# A nanobody against ARAD1C33550p, residue by residue

The target, ARAD1C33550p: MSTKDKVEQYIKEHKVFIASKSYCPFCKRAKDLLRSLDVEFFAIELDQIPDGAEIQDILEEITKQRTVPNIFINGVHVGGCDDLFKAHDSGKLKELLGQ

The starting nanobody: QVQLQESGGGLVQAGGSLRLSCAASGGTSSLAAMAWFRQAPGKAREFAAGIAWKGDLTDYEDSVKGRFTISRDNAKNTMYLQMNSLKPEDTAVYYCAAPEFLNLKGLYEEKGYDYWGKGTQVTVSS

The two are predicted to dock like this:
Amino acid sequence: MSTKDKVEQYIKEHKVFIASKSYCPFCKRAKDLLRSLDVEFFAIELDQIPDGAEIQDILEEITKQRTVPNIFINGVHVGGCDDLFKAHDSGKLKELLGQ
Amino acid sequence: QVQLQESGGGLVQAGGSLRLSCAASGGTSSLAAMAWFRQAPGKAREFAAGIAWKGDLTDYEDSVKGRFTISRDNAKNTMYLQMNSLKPEDTAVYYCAAPEFLNLKGLYEEKGYDYWGKGTQVTVSS
Repeated sequence: MSTKDKVEQYIKEHKVFIASKSYCPFCKRAKDLLRSLDVEFFAIELDQIPDGAEIQDILEEITKQRTVPNIFINGVHVGGCDDLFKAHDSGKLKELLGQ
Repeated sequence: QVQLQESGGGLVQAGGSLRLSCAASGGTSSLAAMAWFRQAPGKAREFAAGIAWKGDLTDYEDSVKGRFTISRDNAKNTMYLQMNSLKPEDTAVYYCAAPEFLNLKGLYEEKGYDYWGKGTQVTVSS
């Protein structure tokens, strides 16, 4: 299975998928928001896995975003931390989650 | 490459109904989203209705909300737009559209969509 197939599978098979880095304060903020809303997520820590750089390259190719957190909800690319907070503040996050 | 083909347009009296179909082909069994845009005479092409995530997420332009219903048959890769209580201002060419990858920021804009059908004319007479 190619790394691209693996990334697409992460996006497809998880309601909320986050590409993250363990040291990133914005990644923590995004996760904390989701936790406060009792929303489960699947995160991969790109700095702690052997293919993390390749996954980040693929995510940039797919989304035009290289930065973390890189957030997907139900297959929709939401964006980064600021984008997640904007989606929450506007009520769009609830709609994306099917709530 | 993804190809989209609309059908179901035509002439209908105000208050009537039409059902549009958009069949997708060309090697994508899992389009993340599809949408209908419409272009009235002399106007820009604008979002009318969209559907994402296996049919569970729908959204509508305000002027059609409650009258139009978008749906999707994932097994057939076909999207439908049921248009009820049609008004003369609904007269437009209706285009089916799909993105290569769905981005939240581009849901309501032409630039968020990569693949387009040729359009089907809907004419609503008074």

The site combines a target strand, running through Val76, His77 and Val78, with nearby helices and loops. The nanobody's CDR3 loop lies along that strand, where its Leu102 and Leu104 form backbone hydrogen bonds with target His77. Its Phe101 rests against target Ile11, Ile62, Phe72 and His77, and its Lys105 makes a salt bridge with target Asp83. From CDR2, Trp53 meets target Asn74, Leu57 lies against target Glu95, and Asp59 pairs with target Lys92.

Residues are numbered sequentially along each chain, without an antibody numbering scheme. All structures and binding changes here are computed, not measured. Each design makes substitutions in the parent, meaning the best nanobody so far, and is compared with it.

## CDR2 and CDR3 around the target strand

What happens with arginine in place of Lys54 and serine in place of Asn103? Predicted affinity rises, and this design becomes the parent. The contacts do not readily explain why. Neither residue at position 54 holds a steady contact, and Ser103 only grazes target Val76 and His77, giving up the asparagine's hydrogen bond to the histidine. Elsewhere, nanobody Leu57 gains contact with target Leu96, which may help.

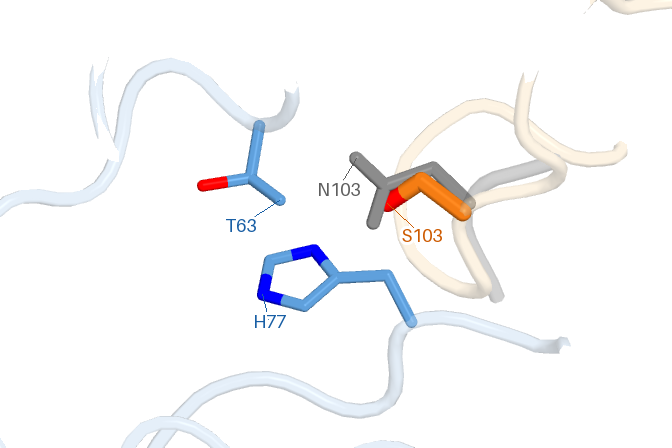
Serine (orange) in place of Asn103 (gray), with target Thr63 and His77 in blue. Throughout, dashed lines are the polar contacts of just the one model drawn; the text counts only contacts that most of the models share.

How about glutamate in place of Asp59 and lysine in place of Phe101? The calculation strongly disfavors the pair. In the parent, Asp59 forms the salt bridge to target Lys92, and Phe101 lies against target Glu8 and Ile62. The new design cannot be placed reliably, so its contacts are unknown. Putting a charge beside an isoleucine could be costly, as could lengthening one arm of a salt bridge.

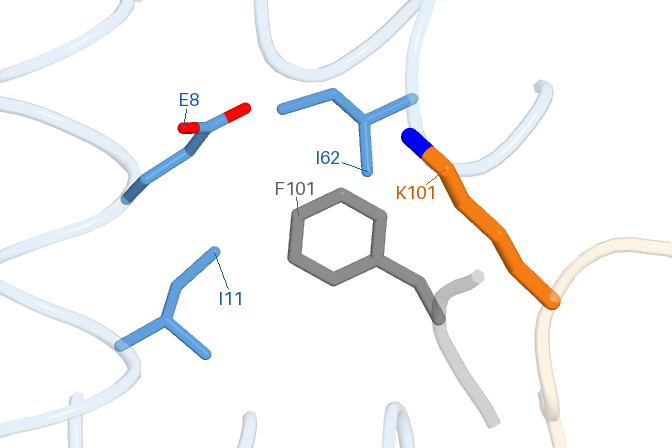
Lysine in place of Phe101, with target Glu8, Ile11 and Ile62.

What do leucine in place of Trp53 and tryptophan in place of Leu104 do? The modelled interaction gets much weaker. The parent's Trp53 touches target Asn74, while its Leu104 sits among target Val78, Lys92 and Leu96. No dependable pose emerges for the new design. A space that suits leucine may be too tight for tryptophan, though losing the ring at position 53 may also matter.

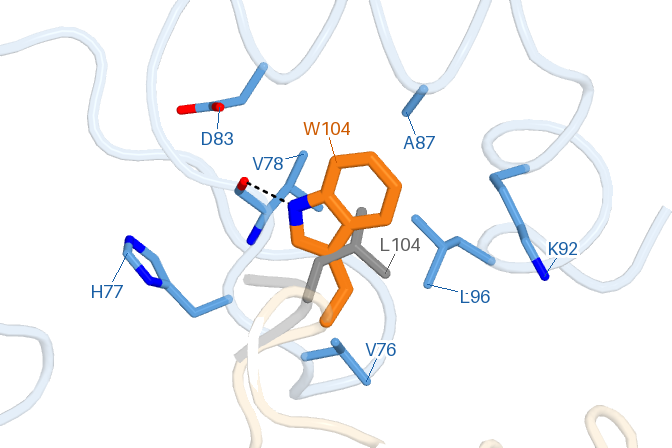
Tryptophan in place of Leu104, with target residues including Val78, Lys92 and Leu96.

And alanine in place of Ser103, with tyrosine in place of Leu104? This design comes out far behind in the prediction. Its position on the target is again uncertain. Ser103 makes only glancing contact in the parent, so suspicion falls on position 104, where another aromatic ring might disturb the backbone pairing with target His77.

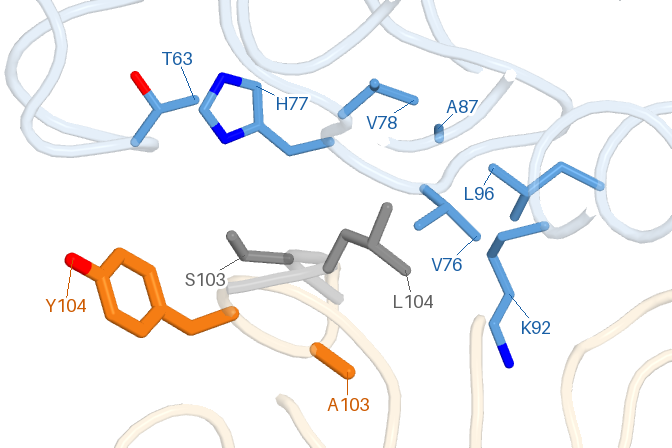
Tyrosine in place of Leu104 and alanine in place of Ser103, laid onto the parent's pose near target Val76, His77, Val78 and Leu96.

How does the nanobody fare with tryptophan in place of Leu57 and phenylalanine in place of Tyr108? Predicted affinity falls. Leu57 lies against target Glu95 and Leu96; tryptophan keeps the latter contact and hydrogen bonds to the glutamate's backbone. Either ring at position 108 just brushes target Lys92. Nanobody Leu104 loses its contact with that lysine, suggesting that a local gain is paid for elsewhere.

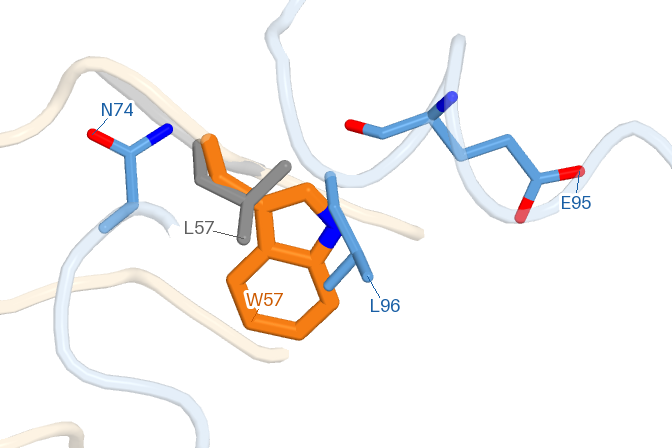
Tryptophan in place of Leu57, with the parent laid onto the new pose beside target Asn74, Glu95 and Leu96.

What follows from valine in place of Phe101 and isoleucine in place of Leu102? The modelled interaction gets weaker. Val101 keeps target Ile62 as a partner and trades target Glu8 for Phe72, while Ile102 preserves the leucine's contacts with the strand. The cost may lie further off: nanobody Glu100 now sits near the similarly charged target Glu8, and nanobody Leu57 loses target Glu95 and Leu96.

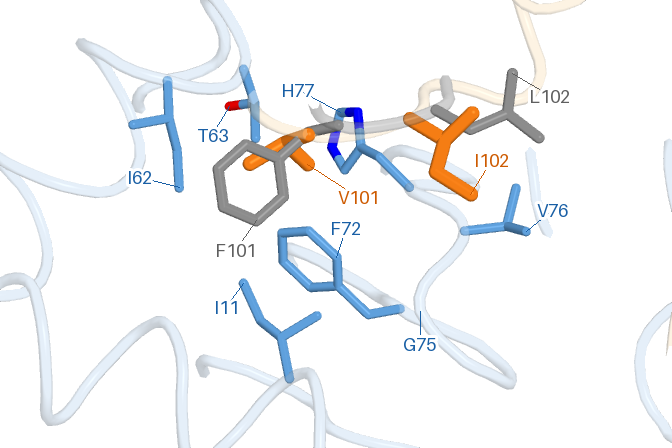
Valine in place of Phe101 and isoleucine in place of Leu102, with target residues including Ile62, Phe72, Val76 and His77.

What about asparagine in place of Asp56 and isoleucine in place of Phe101? Predicted affinity rises sharply, and both substitutions pass into the new parent. Asp56 has no steady contact, but Asn56 pairs backbone to backbone with target Glu95, rests against target Gly98 and hydrogen bonds to that glycine's backbone. Removing a negative charge plausibly lets CDR2 approach the glutamate.

Ile101 only skims target Ile62, Phe72 and His77, where phenylalanine leans on target Glu8 and Ile62. The contacts therefore point toward position 56, but the two contributions cannot be separated.

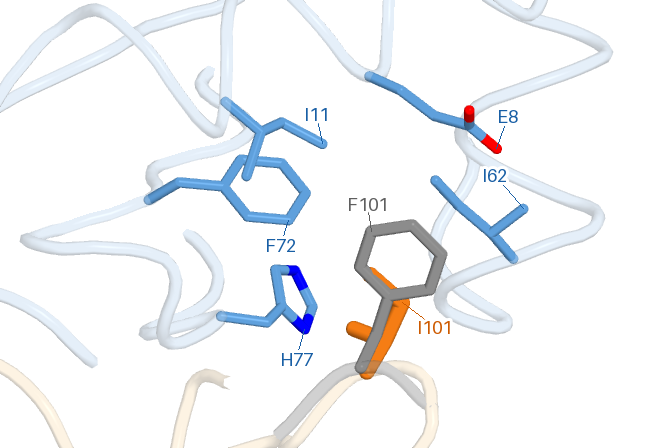
Isoleucine in place of Phe101, with target Glu8, Ile11, Ile62, Phe72 and His77.

## CDR2 between target Asn74 and Glu95

What is the effect of tryptophan in place of Arg54 and lysine in place of Asn56? Together they are predicted to destabilize the complex greatly. In the current parent, Arg54 hydrogen bonds to both the side chain and backbone of target Asn74. Trp54 lies against target Lys12 instead, leaving the asparagine to nanobody Trp53. Lys56 has no steady partner, so the bonds to target Glu95 and Gly98 disappear, and nanobody Leu57 loses packing too. The loop seems to lose its seat on the helix.

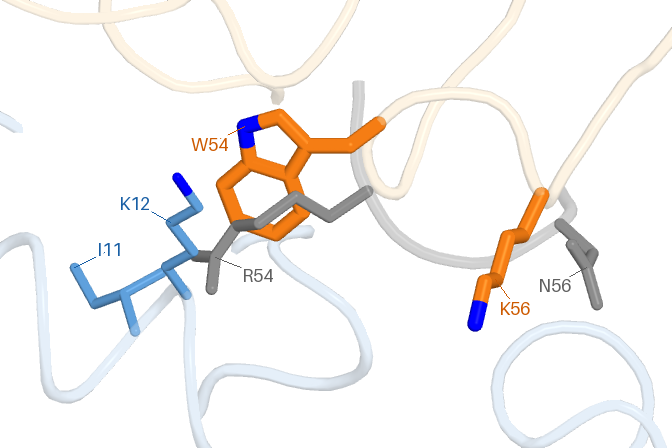
Tryptophan in place of Arg54 and lysine in place of Asn56, with the parent laid onto the new pose near target Ile11 and Lys12.

How do arginine in place of Leu57 and lysine in place of Thr58 compare with the parent? They come out far behind in the prediction. Leu57 spans target Lys92, Glu95 and Leu96 and shares a backbone hydrogen bond with the glutamate. Arg57 instead brings a positive charge close to the lysine. Lys58 loses the threonine's light touch on target Glu95, and nanobody Asn56 loses its backbone bond there. Despite its charges, this helix appears to offer mainly a surface for nonpolar packing.

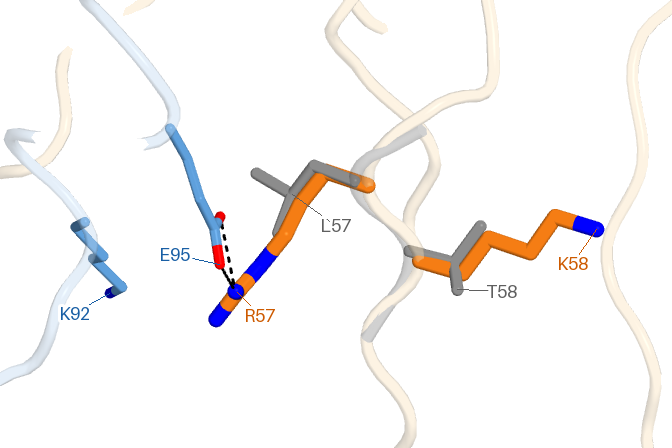
Arginine in place of Leu57 and lysine in place of Thr58, with the parent laid onto the new pose beside target Lys92 and Glu95.

What comes of lysine in place of Arg54 and aspartate in place of Gly55? Predicted affinity falls steeply. The arginine's hydrogen bonds to target Asn74 vanish, neither new residue makes a steady contact, and nanobody Asn56 lets go of target Glu95 and Gly98. Lysine keeps arginine's charge but lacks its broad hydrogen bonding group. Gly55 sits just within reach of target Glu95 and Leu96, where aspartate could bring both crowding and repulsion.

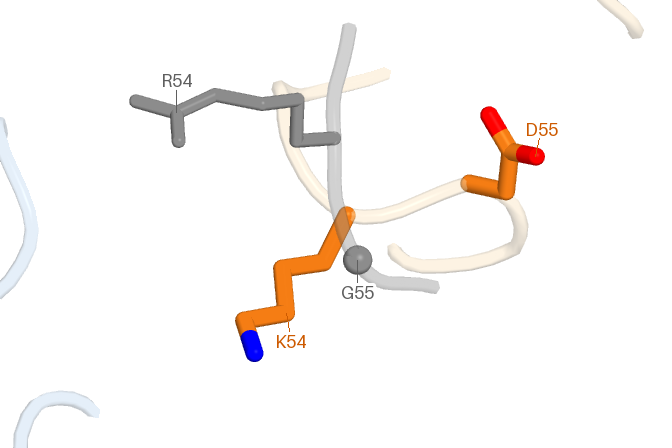
Lysine in place of Arg54 and aspartate in place of Gly55, with the parent laid onto the new pose and no target residue near enough to draw.

## The rim, the strand and the flanking helices

What happens with serine in place of Ala32, in CDR1, and threonine in place of Gly106, in CDR3? The modelled interaction gets stronger, making this the parent. The contacts offer no clear reason. Ala32 rests on target Gly75, whereas Ser32 only brushes target Gly75 and Val76. Position 106 has no steady contact either way, and nanobody Leu104 loses its packing against target Lys92.

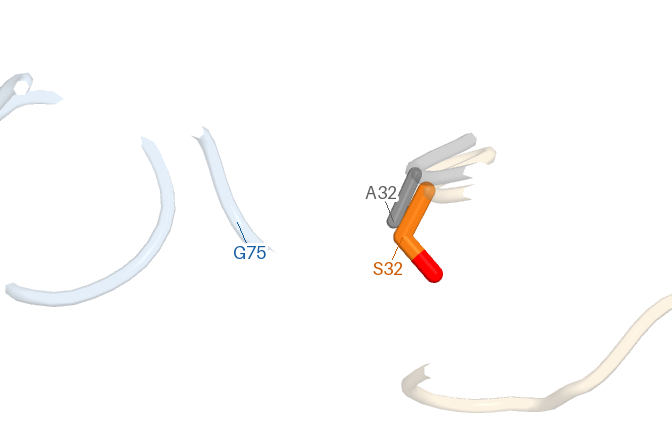
Serine in place of Ala32, beside target Gly75.

How about serine in place of both Gly55 and Leu102? The calculation strongly disfavors this design. Ser55 now presses against target Leu96, and Ser102 retains the contact with target Val76 and the backbone bond to target His77. Although nanobody Ser32 and Leu104 gain packing, its Leu57 loses target Lys92 and the backbone bond to target Glu95, and its Ser103 loses the hydrogen bond it makes to target His77 in this parent. A side chain at position 55 may displace CDR2, and serine probably covers the valine less well than leucine does.

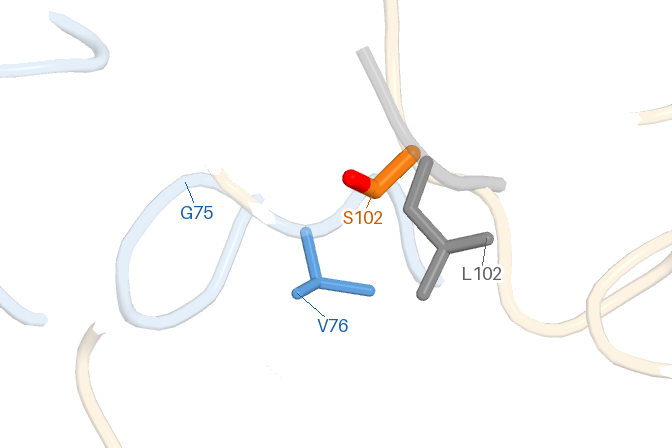
Serine in place of Leu102, with target Gly75 and Val76.

What do aspartate in place of Asn56 and phenylalanine in place of Leu102 bring? Predicted affinity falls. Phe102 keeps the leucine's strand contacts. Asp56 stays against target Glu95 and Gly98 but loses the hydrogen bond to the glycine's backbone. This fits a role for the asparagine amide, which can donate a hydrogen bond where aspartate cannot, although the ring at position 102 may share the cost.

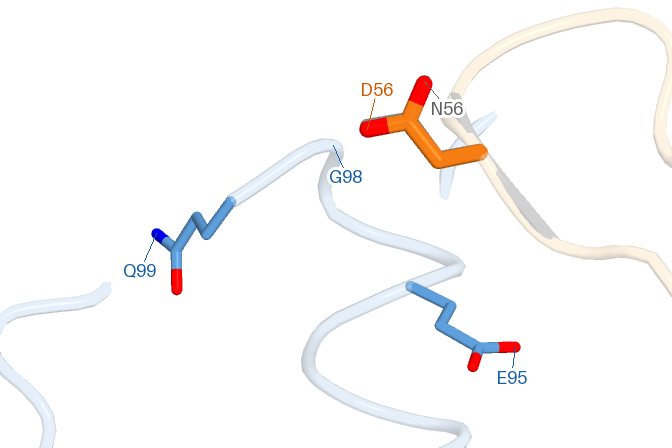
Aspartate in place of Asn56, with target Glu95, Gly98 and Gln99.

Where do leucine in place of Thr58 and asparagine in place of Ile101 leave the design? It comes out far behind in the prediction. Position 58 still grazes target Glu95, and position 101 still meets target Ile62. Meanwhile target Lys92 gains a hydrogen bond from nanobody Tyr108 and loses its contact with nanobody Leu57. Chemistry may explain more than these shifts do: an amide set against isoleucine gives up water without finding a polar partner.

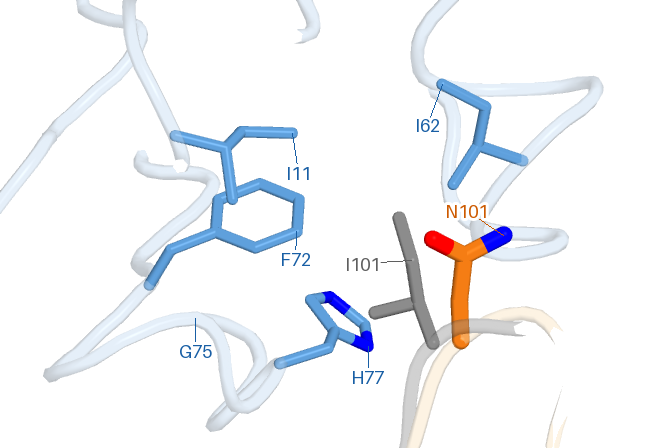
Asparagine in place of Ile101, with target Ile11, Ile62, Phe72, Gly75 and His77.

What about valine in place of Leu57 and phenylalanine in place of Leu102? The modelled interaction gets far weaker. The pose shifts, and although Phe102 keeps the strand contacts, Val57 retains only a faint touch on target Glu95. Nanobody Asn56 loses its hydrogen bonds to target Glu95 and Gly98, and nanobody Arg54 loses one to the backbone of target Lys12. Phe102 also appears in a milder setback above, which suggests that the shorter valine is an important part of this one.

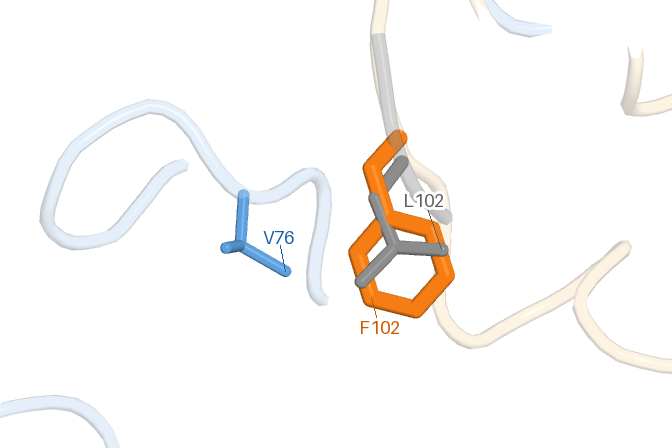
Phenylalanine in place of Leu102, beside target Val76.

How does the complex respond to tryptophan in place of Ser29 and lysine in place of Leu57? Predicted affinity drops a long way. In CDR1, Ser29 just reaches target Lys12, while Trp29 finds no steady partner. Lys57 exchanges the leucine's broad helix contact for a slight one with target Glu95. Nanobody Asn56 again loses its hydrogen bonds, and nanobody Arg54 its packing against target Asn74, as though Leu57 supports its neighbors.

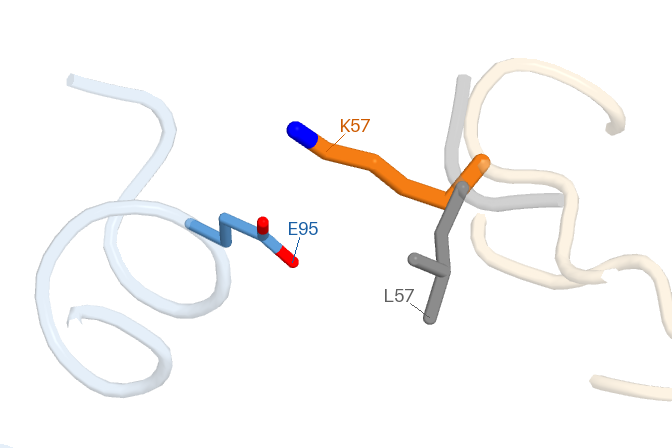
Lysine in place of Leu57, with the parent laid onto the new pose beside target Glu95.

What results from asparagine in place of Ile101 and glutamine in place of Ser103? The pair is predicted to destabilize the complex substantially. Asn101 hardly reaches target Ile62, the isoleucine's partner. Gln103 still lies against target His77, but trades the serine's hydrogen bond there for one to the backbone of target Thr63, which it also rests against. That new bond apparently cannot make up for what is lost.

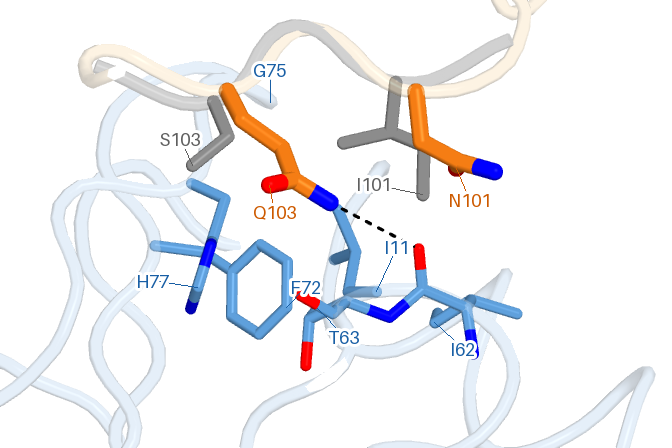
Glutamine in place of Ser103 and asparagine in place of Ile101, with target residues including Ile62, Thr63 and His77.

And what of arginine in place of Leu57, with alanine in place of Ser103? This design is heavily disfavored by the calculation. Arg57 only skims target Val76, Glu95 and Leu96, and nanobody Asn56 loses its hydrogen bond to target Gly98. Ala103 lacks the hydroxyl that bonds to target His77 and scarcely contacts it. Both loops seem to loosen.

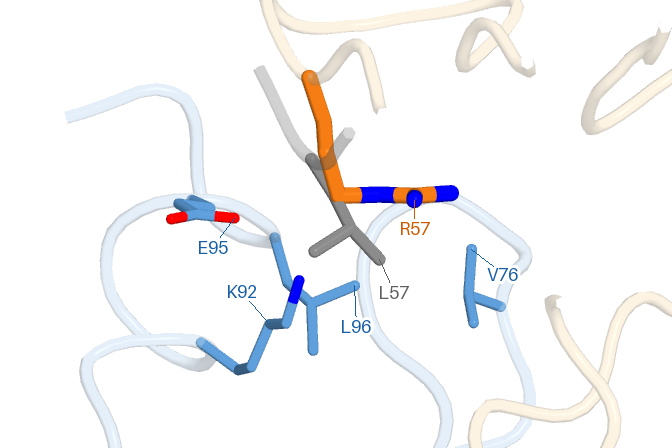
Arginine in place of Leu57, with target Val76, Lys92, Glu95 and Leu96.

## The whole interface

The best design carries Ser32, Arg54, Asn56, Ile101, Ser103 and Thr106, and comes out far ahead of the starting nanobody in the prediction, with a confidently modelled interface.

Its sequence: QVQLQESGGGLVQAGGSLRLSCAASGGTSSLSAMAWFRQAPGKAREFAAGIAWRGNLTDYEDSVKGRFTISRDNAKNTMYLQMNSLKPEDTAVYYCAAPEILSLKTLYEEKGYDYWGKGTQVTVSS

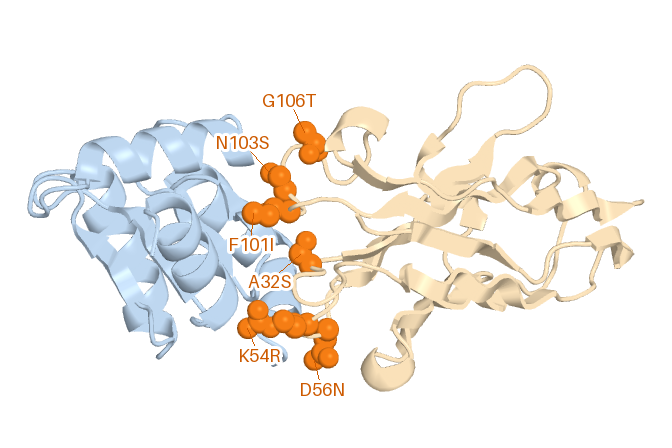
The final complex, with the target in pale blue, the nanobody in pale orange and the side chains that differ from the start as orange spheres.

What does this target want from a binder? Every design changes two residues, so preferences at single positions remain inferences. Along the strand, the predictions favor a CDR3 whose Leu102 and Leu104 pair with the backbone of target His77 while covering target Val76 and Val78. Between them, a small Ser103 hydrogen bonds to the histidine, and beside them a nonpolar Ile101 meets target Ile62.

In CDR2, the predictions favor Arg54 for hydrogen bonds to target Asn74 and Lys12, glycine at position 55, and a neutral Asn56 beside target Glu95 and Gly98. Nanobody Leu57 lies across target Lys92, Glu95 and Leu96, and every design that replaces it, with a larger, smaller or charged residue, falls behind. Salt bridges from nanobody Asp59 to target Lys92 and from nanobody Lys105 to target Asp83 complete the modelled interface, though neither is tested alone.

The calculations argue against bulky aromatics at nanobody position 104, polar or charged residues at 101, charges at 55 through 57, and replacing Leu102. Above all, they favor side chains that leave both loops' backbone hydrogen bonds to the target intact.